# Designing a minibinder against RecX

This site on the regulatory protein RecX from Legionellaceae mixes nonpolar helix surfaces with many charged side chains, especially arginines. A binder has to cover the hydrophobic patches while leaving each nearby charge either a partner or access to water.

Target sequence: MTKVFVAAVALLARREHGYEELAQKLTKKGFASADILVALTECQRLELQSDRRFVEILLRARIRQGYGPERVRNELRQKQVDRALLEQVLADDPVDWTAHALQVLQKKYKSLGPKTYAEQQKQKQFLLYRGFPNHTIAQAFEQRIDAINTSKHDEYS

Starting binder, 70 residues: LEELLAFLRTLDPEEIARFLVYASNHDPDISEETIREISILLVEKRRQQGPEKLNFDNDNDAAIDALLAQ

Predicted starting complex, target first:
């Protein structure tokens, strides 16, 4: 127990981990599953490991990197984190995904809107790749078009 | 124990982790309570560093393996 517990703490000292991710790393280091269970149960009791904190930190990091919610959902699924935790986190502190998608577009393509249908489709595909769902992309482009039209109207005043 | 914790509070989290692993491997008299207290301090200090210190995509497991092999 002590060696496994110290190994778990050393990993947690680098960053937050989901429970299953941490268990898999300890298994790869050669620790027995029964010892891992005891050690990680103690880590949870001491609040050294928390799936909820892992979700919160991952969400914040991916938003900062310009990713949408589907990217975060897919990463959490791959790490076997309870799907309900992300939904609880987003319910407690909602994210304006449309505004975030607009910010991501502006950073990538500047303020200018697409000149052709082909350019518009390329920009929509970029947001899909970044993990924004179709309804968020549609809303982001609707708001971007409105901003461009308002700017053109003011240009002649 | 209090003096040890006071000293460890002056170190960054990786330094505390190195101390914890080294002590657990080489001090047969170290108590489980001491290990728990150092571990709590370590995680508390990491949380104080904020999210800018987190790197989810670049794990350095070789450094951790070398540390644990002490």

All structures and binding changes here are computed predictions, with none measured in the lab. Each mutant is built from and compared with the parent, the best design up to that point. Mutations are always in the binder.

## 1. R36H and S39Y

The R36H and S39Y substitutions are predicted to reduce affinity. H36 removes a positive charge near target R45. Y39 leaves the target's F5 and V9 to hydrogen-bond with its E16 and the backbone of L12 and L48. The binder repositions, perhaps to accommodate the tyrosine, and its I35 loses target F5.

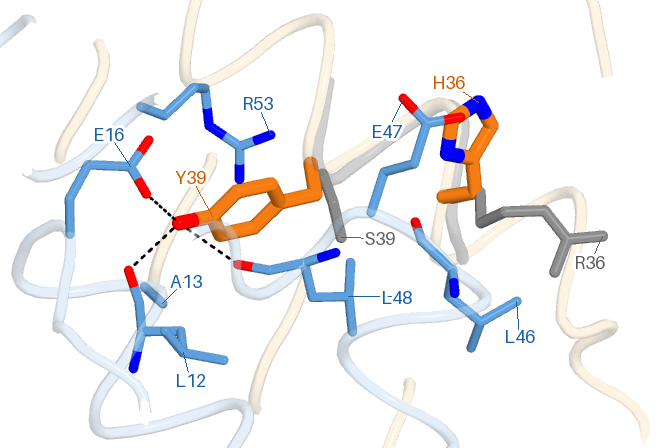
S39Y and R36H near target L12, E16, L46 and L48, with the old binder overlaid on the new pose, old side chains gray, new ones orange and target residues blue. Only one of the repeated predictions is pictured each time, with dashes for its possible hydrogen bonds; some don't hold up in repeat predictions, and the text doesn't count them.

## 2. P13A and R46H

For P13A with R46H, the prediction is a steep decline from the parent. Position 13 has no lasting target contact in either form. H46 gives up arginine's salt bridge to target E16, but the cost could also come from replacing the proline in helix 2.

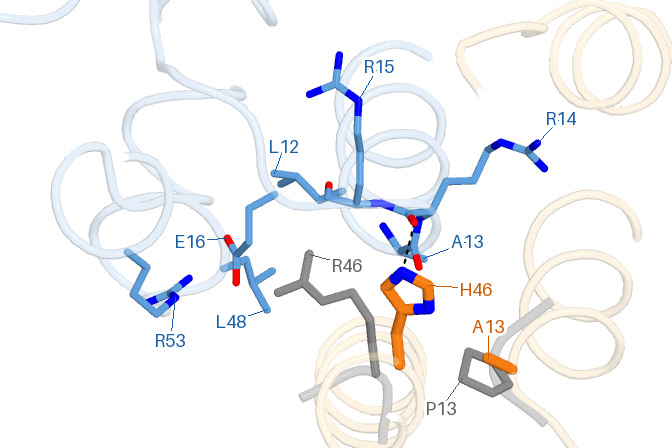
R46H and P13A, with target L12, A13, R14 and E16.

## 3. E14R and D65Q

Relative to the parent, E14R with D65Q is expected to bind far worse. The new arginine sits near the target's own R14, and neutral Q65 loses the salt bridge to target K29. Both changes plausibly weaken the charge match with this basic surface.

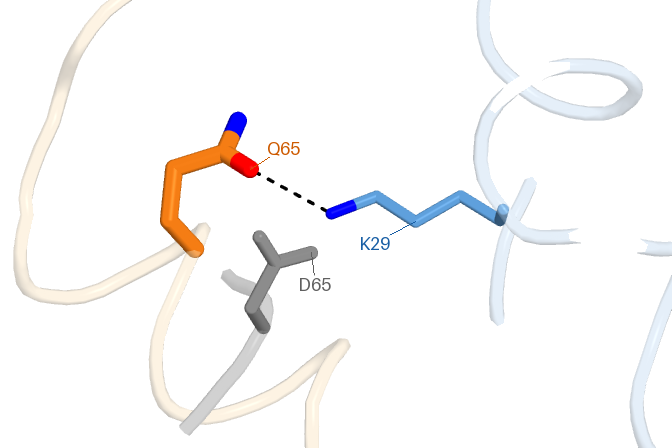
D65Q beside target K29.

## 4. P51N and N60K

With P51N and N60K in place, the modelled binder falls far short of the parent. N51 rests against target I57, and K60 makes a backbone hydrogen bond to target R14. These added contacts do not explain the loss.

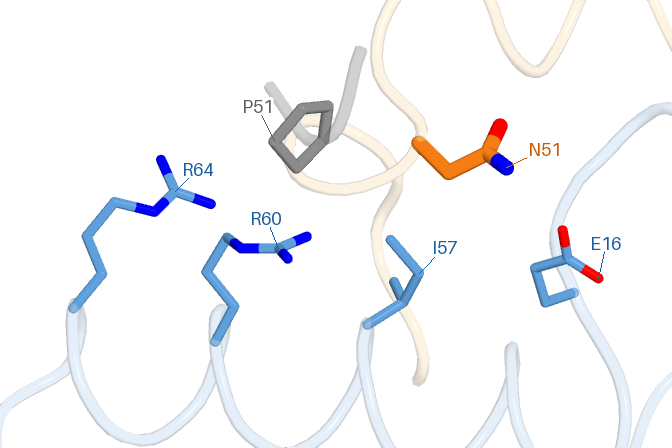
P51N near target I57, R60 and R64.

## 5. L20F and L68Y

The L20F and L68Y substitutions sharply reduce predicted affinity. F20 still meets target V6 and V9, while Y68 trades the target's K29 for F31 and hydrogen-bonds to the backbone of its K3 and A7. Binder I64 loses target L11 and R14, suggesting that the added bulk unsettles helix 4.

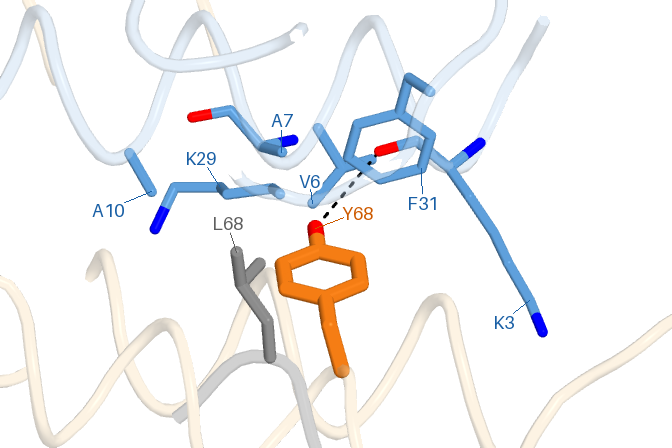
L68Y among target K3, A7, K29 and F31.

## 6. S24A and I40K

For S24A with I40K, computed affinity drops far below the parent's. A24 loses serine's contact with target V6, and position 40 only grazes the target before and after. Binder L20 also leaves V6, and binder R47 loses its hydrogen bond to the target's E47 backbone, so the damage may be partly indirect.

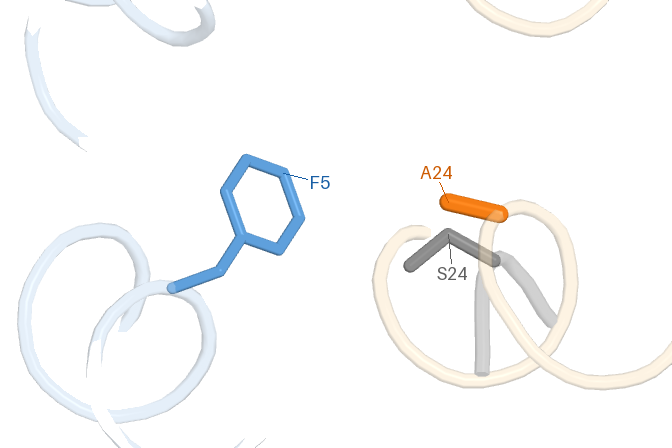
S24A near target F5, with the old binder overlaid on the new pose.

## 7. S24R and L68N

Compared with the parent, S24R with L68N is predicted to bind much worse. R24 lies against target F5 instead of V6, and polar N68 gives up leucine's packing with target A7 and K29. The binder moves, and its S39 leaves target F5 and V9. Lost nonpolar contact is a likely cost.

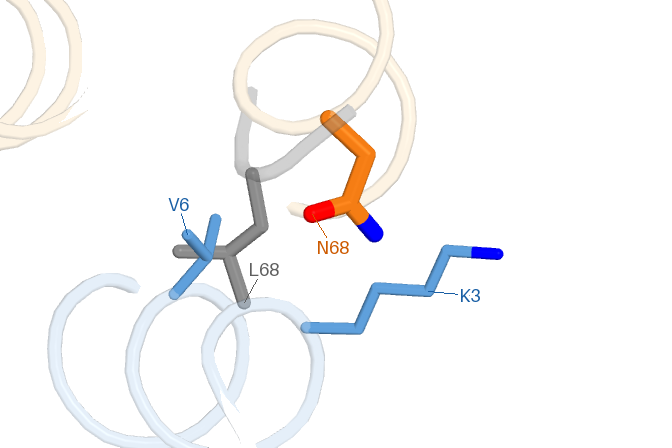
L68N near target K3 and V6, with the old binder overlaid on the new pose.

## 8. L54G and L67K

With L54G and L67K, the binder is expected to underperform the parent. Glycine removes the side chain that lies against target R15 and I57, and may loosen the loop. K67 loses only a marginal contact with target A10, though neighboring binder L68 also parts from target A7.

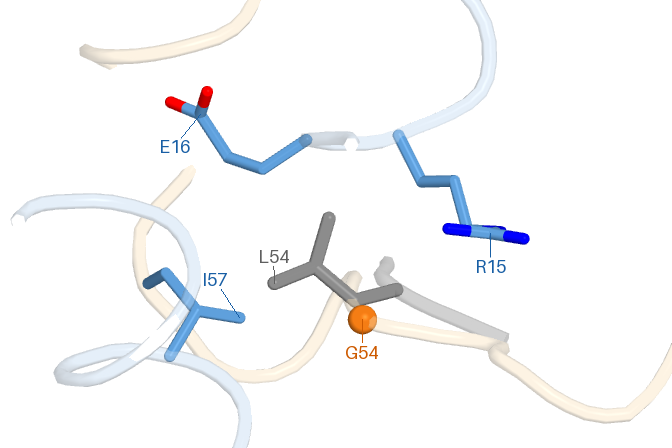
L54G beside target R15, E16 and I57.

## 9. S24M and N55Q

The S24M and N55Q substitutions greatly lower computed affinity. M24 reaches target M1 and F5 in place of V6, while position 55 stays peripheral. The binder settles differently, and its I35 and S39 lose target F5, possibly because methionine competes for that ring.

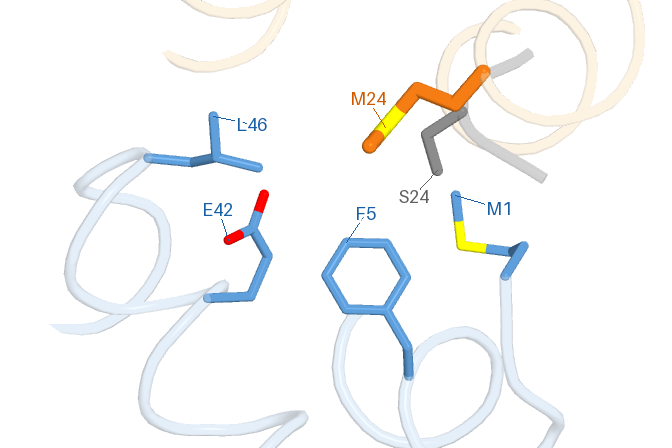
S24M near target M1 and F5, with the old binder overlaid on the new pose.

## 10. L54Q and I64V

For L54Q with I64V, the prediction is an improvement over the parent. Q54 keeps leucine's contacts with target R15 and I57 and adds a hydrogen bond to the target's E16 backbone. The smaller V64 still covers target A10, L11 and R14. Adding a polar bond while preserving packing may explain the gain, though neither mutation is tested alone. This mutant becomes the parent.

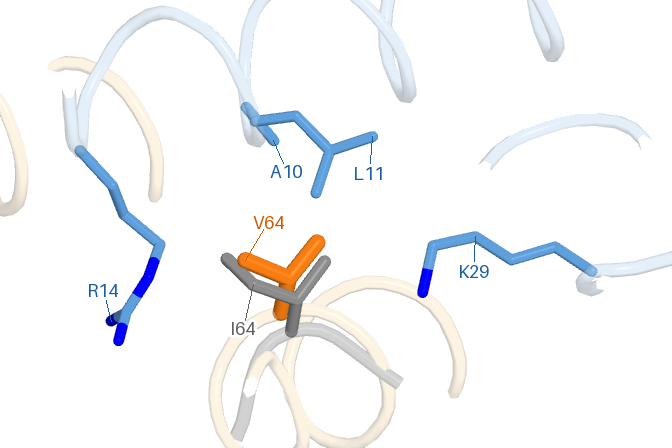
I64V against target A10, L11 and R14.

## 11. E14D and R36L

Relative to the new parent, E14D with R36L is expected to bind far worse. D14 keeps a salt bridge to target R14, while L36 removes the charge near target R45 and touches target F5 as well as L46. These favorable-looking contacts leave the decline unexplained.

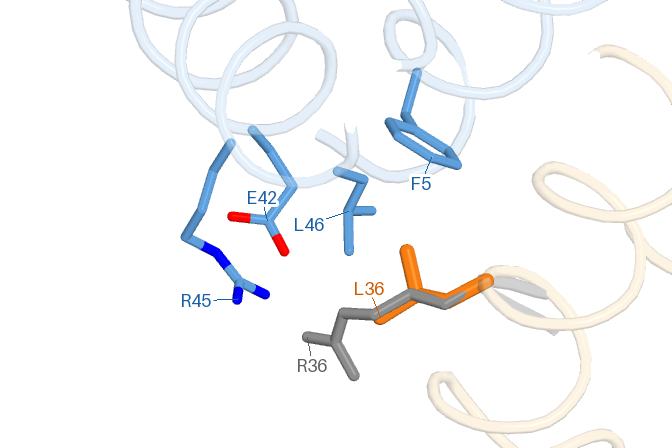
R36L near target F5, R45 and L46.

## 12. V43L and R46H

With V43L and R46H in place, the modelled binder roughly matches the parent, which is retained. L43 extends from target L48 onto V9, L12 and A13. H46 again loses the salt bridge to target E16, but binder R47 now takes it over. That exchange or the wider packing may explain the contrast with mutant 2, although the parent and companion mutation both differ.

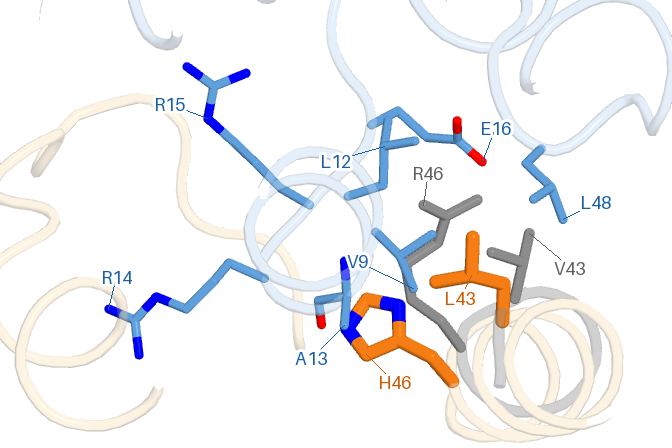
R46H and V43L among target V9, L12, A13, E16 and L48.

## 13. D57L and N60D

The D57L and N60D substitutions reduce predicted affinity. L57 still touches target R62 but cannot keep aspartate's salt bridge to it or the hydrogen bond to target Q65. D60 loses a backbone hydrogen bond to target R14. Either polar loss could contribute.

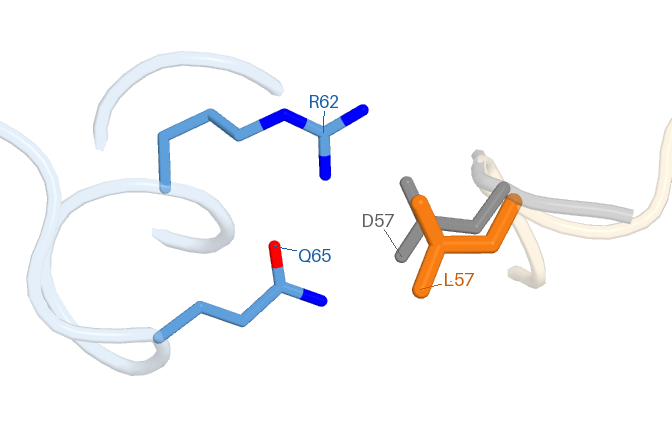
D57L beside target R62 and Q65.

## 14. R46W and E52R

For R46W with E52R, the computed result is a large decline. W46 lies along target A13, R14 and R15, and binder R47 inherits the bridge to target E16. R52 only brushes target R64. Losses elsewhere may matter more, as binder E14 loses its bridge to target R14 and binder P51 leaves target R60.

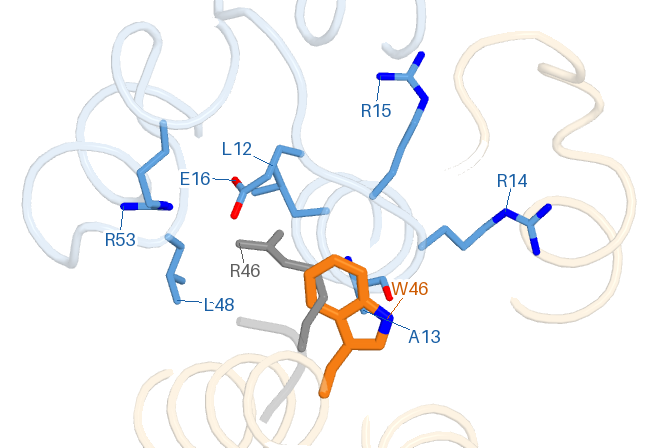
R46W near target A13, R14, R15 and E16.

## 15. L11G and R46M

Relative to the parent, L11G with R46M is predicted to bind better. M46 keeps contact with target A13 and R15 while removing a positive charge near target R53. Binder R47 picks up target E16 and hydrogen-bonds to the target's E47 and L48 backbone. A flexible, neutral side chain plausibly suits this basic spot, though G11, which makes no regular target contact, could act through the fold. Both mutations pass into the new parent.

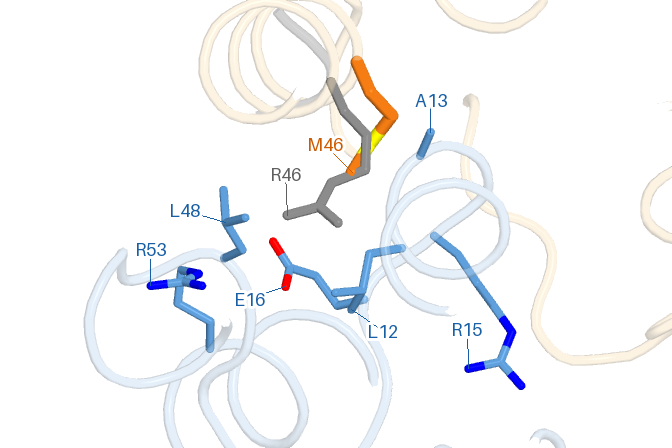
R46M near target A13, R15, E16 and R53.

## 16. Q54Y and V64I

With Q54Y and V64I, the binder is expected to trail the parent by a wide margin. Y54 retains glutamine's backbone hydrogen bond to target E16, and I64 regains target A10. However, the binder reorients, taking its I35 and S39 off target F5. The larger side chains may fit locally at the expense of helix 3.

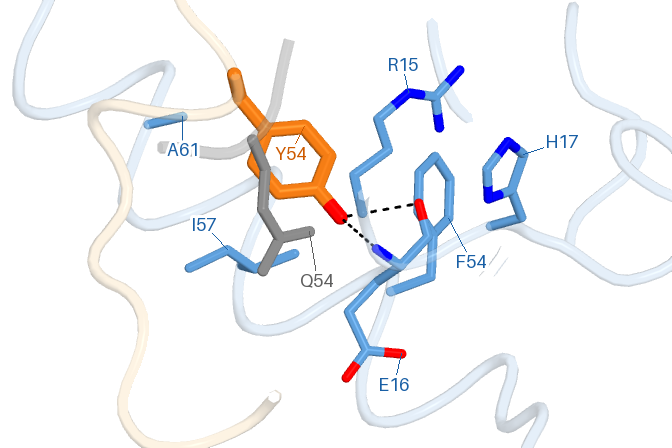
Q54Y near target R15, E16 and I57, with the old binder overlaid on the new pose.

## 17. R47K and F56L

The R47K and F56L substitutions strongly reduce modelled affinity. K47 stays near the positive target R53 but loses arginine's bridge to target E16 and its backbone hydrogen bonds. L56 keeps target R15, I57 and L58 but no longer reaches F54 or A61. Preserving charge and hydrophobicity seems insufficient when the shapes change.

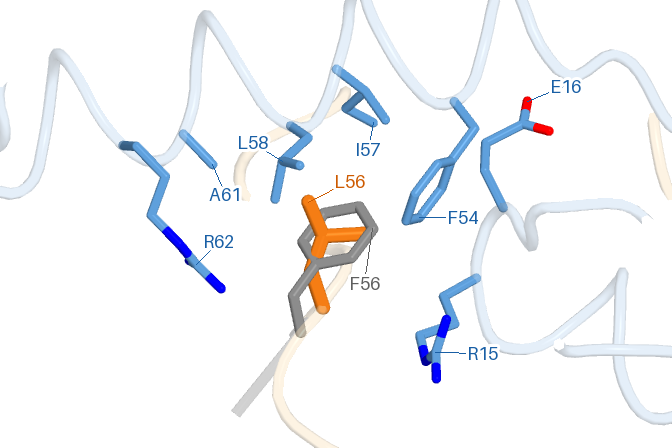
F56L among target F54, I57, L58 and A61.

## 18. S39M and E52D

For S39M with E52D, the prediction is a sharp fall from the parent. D52 gains a salt bridge to target R64, but M39 loses target V9. Binder I35, R36 and M46 also lose target F5, L46 and A13, respectively, suggesting that the longer residue at 39 disturbs the seating of helix 3.

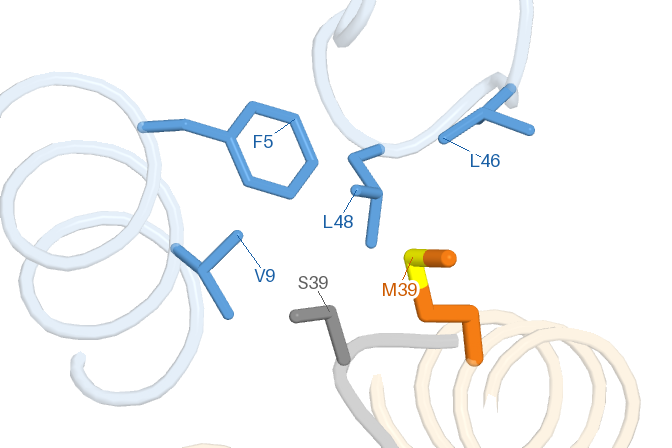
S39M near target F5, V9, L46 and L48.

## 19. E52N and F56L

Compared with the parent, E52N with F56L is expected to bind much worse. N52 hydrogen-bonds to target R64, but L56 again misses target F54 and A61, and binder R47 loses its bridge to target E16. Both F56L mutants decline steeply, which points to the aromatic ring without isolating it.

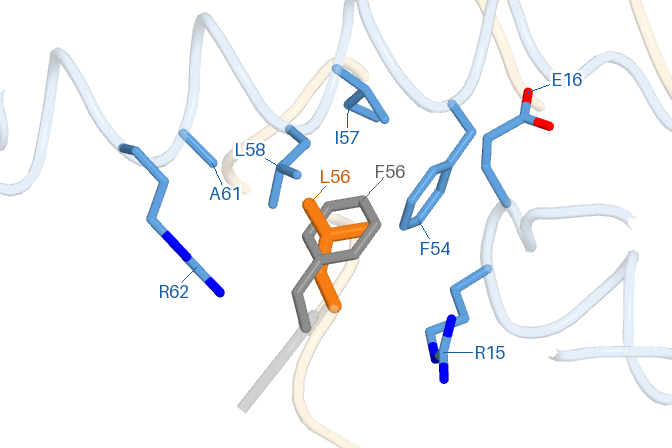
F56L beside target R15, F54, I57 and A61.

## The final design

The best design is mutant 15, which carries L11G, R46M, L54Q and I64V and is predicted to bind far better than the start, with a confidently modelled interface.

Final sequence: LEELLAFLRTGDPEEIARFLVYASNHDPDISEETIREISILLVEKMRQQGPEKQNFDNDNDAAVDALLAQ

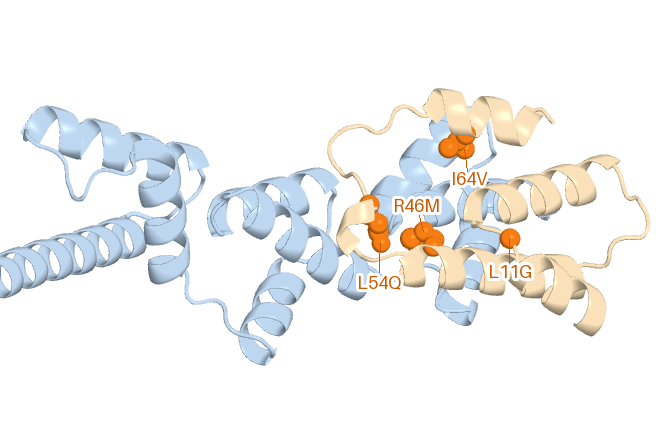
The final complex, with the target pale blue, the binder pale orange and side chains that differ from the start as orange spheres.

## What the predictions favor

Because the mutations come in pairs, preferences at single positions are inferences. Along helix 3, the predictions favor nonpolar I35, L42 and V43 and a small S39 against the target's F5, V9, A13 and L48. They favor methionine at 46 alongside arginine at 47, which bonds to target E16 and the target backbone. On helix 2, serine at 24 suits target V6.

In the binder loop, Q54 combines packing with a hydrogen bond, and aromatic F56 spans target F54, I57, L58 and A61. Acidic binder residues D57, D59, D61 and D65 complement the target's R62, R15, K25 and K29, while aliphatic V64 and L68 seat helix 4.

The predictions disfavor extra bulk at 24, 39 and 54, a smaller side chain at 56, and removal of the acids at 57 or 65. An added hydrogen bond or salt bridge tends not to improve predicted binding when the binder's helices lose their packing along the way.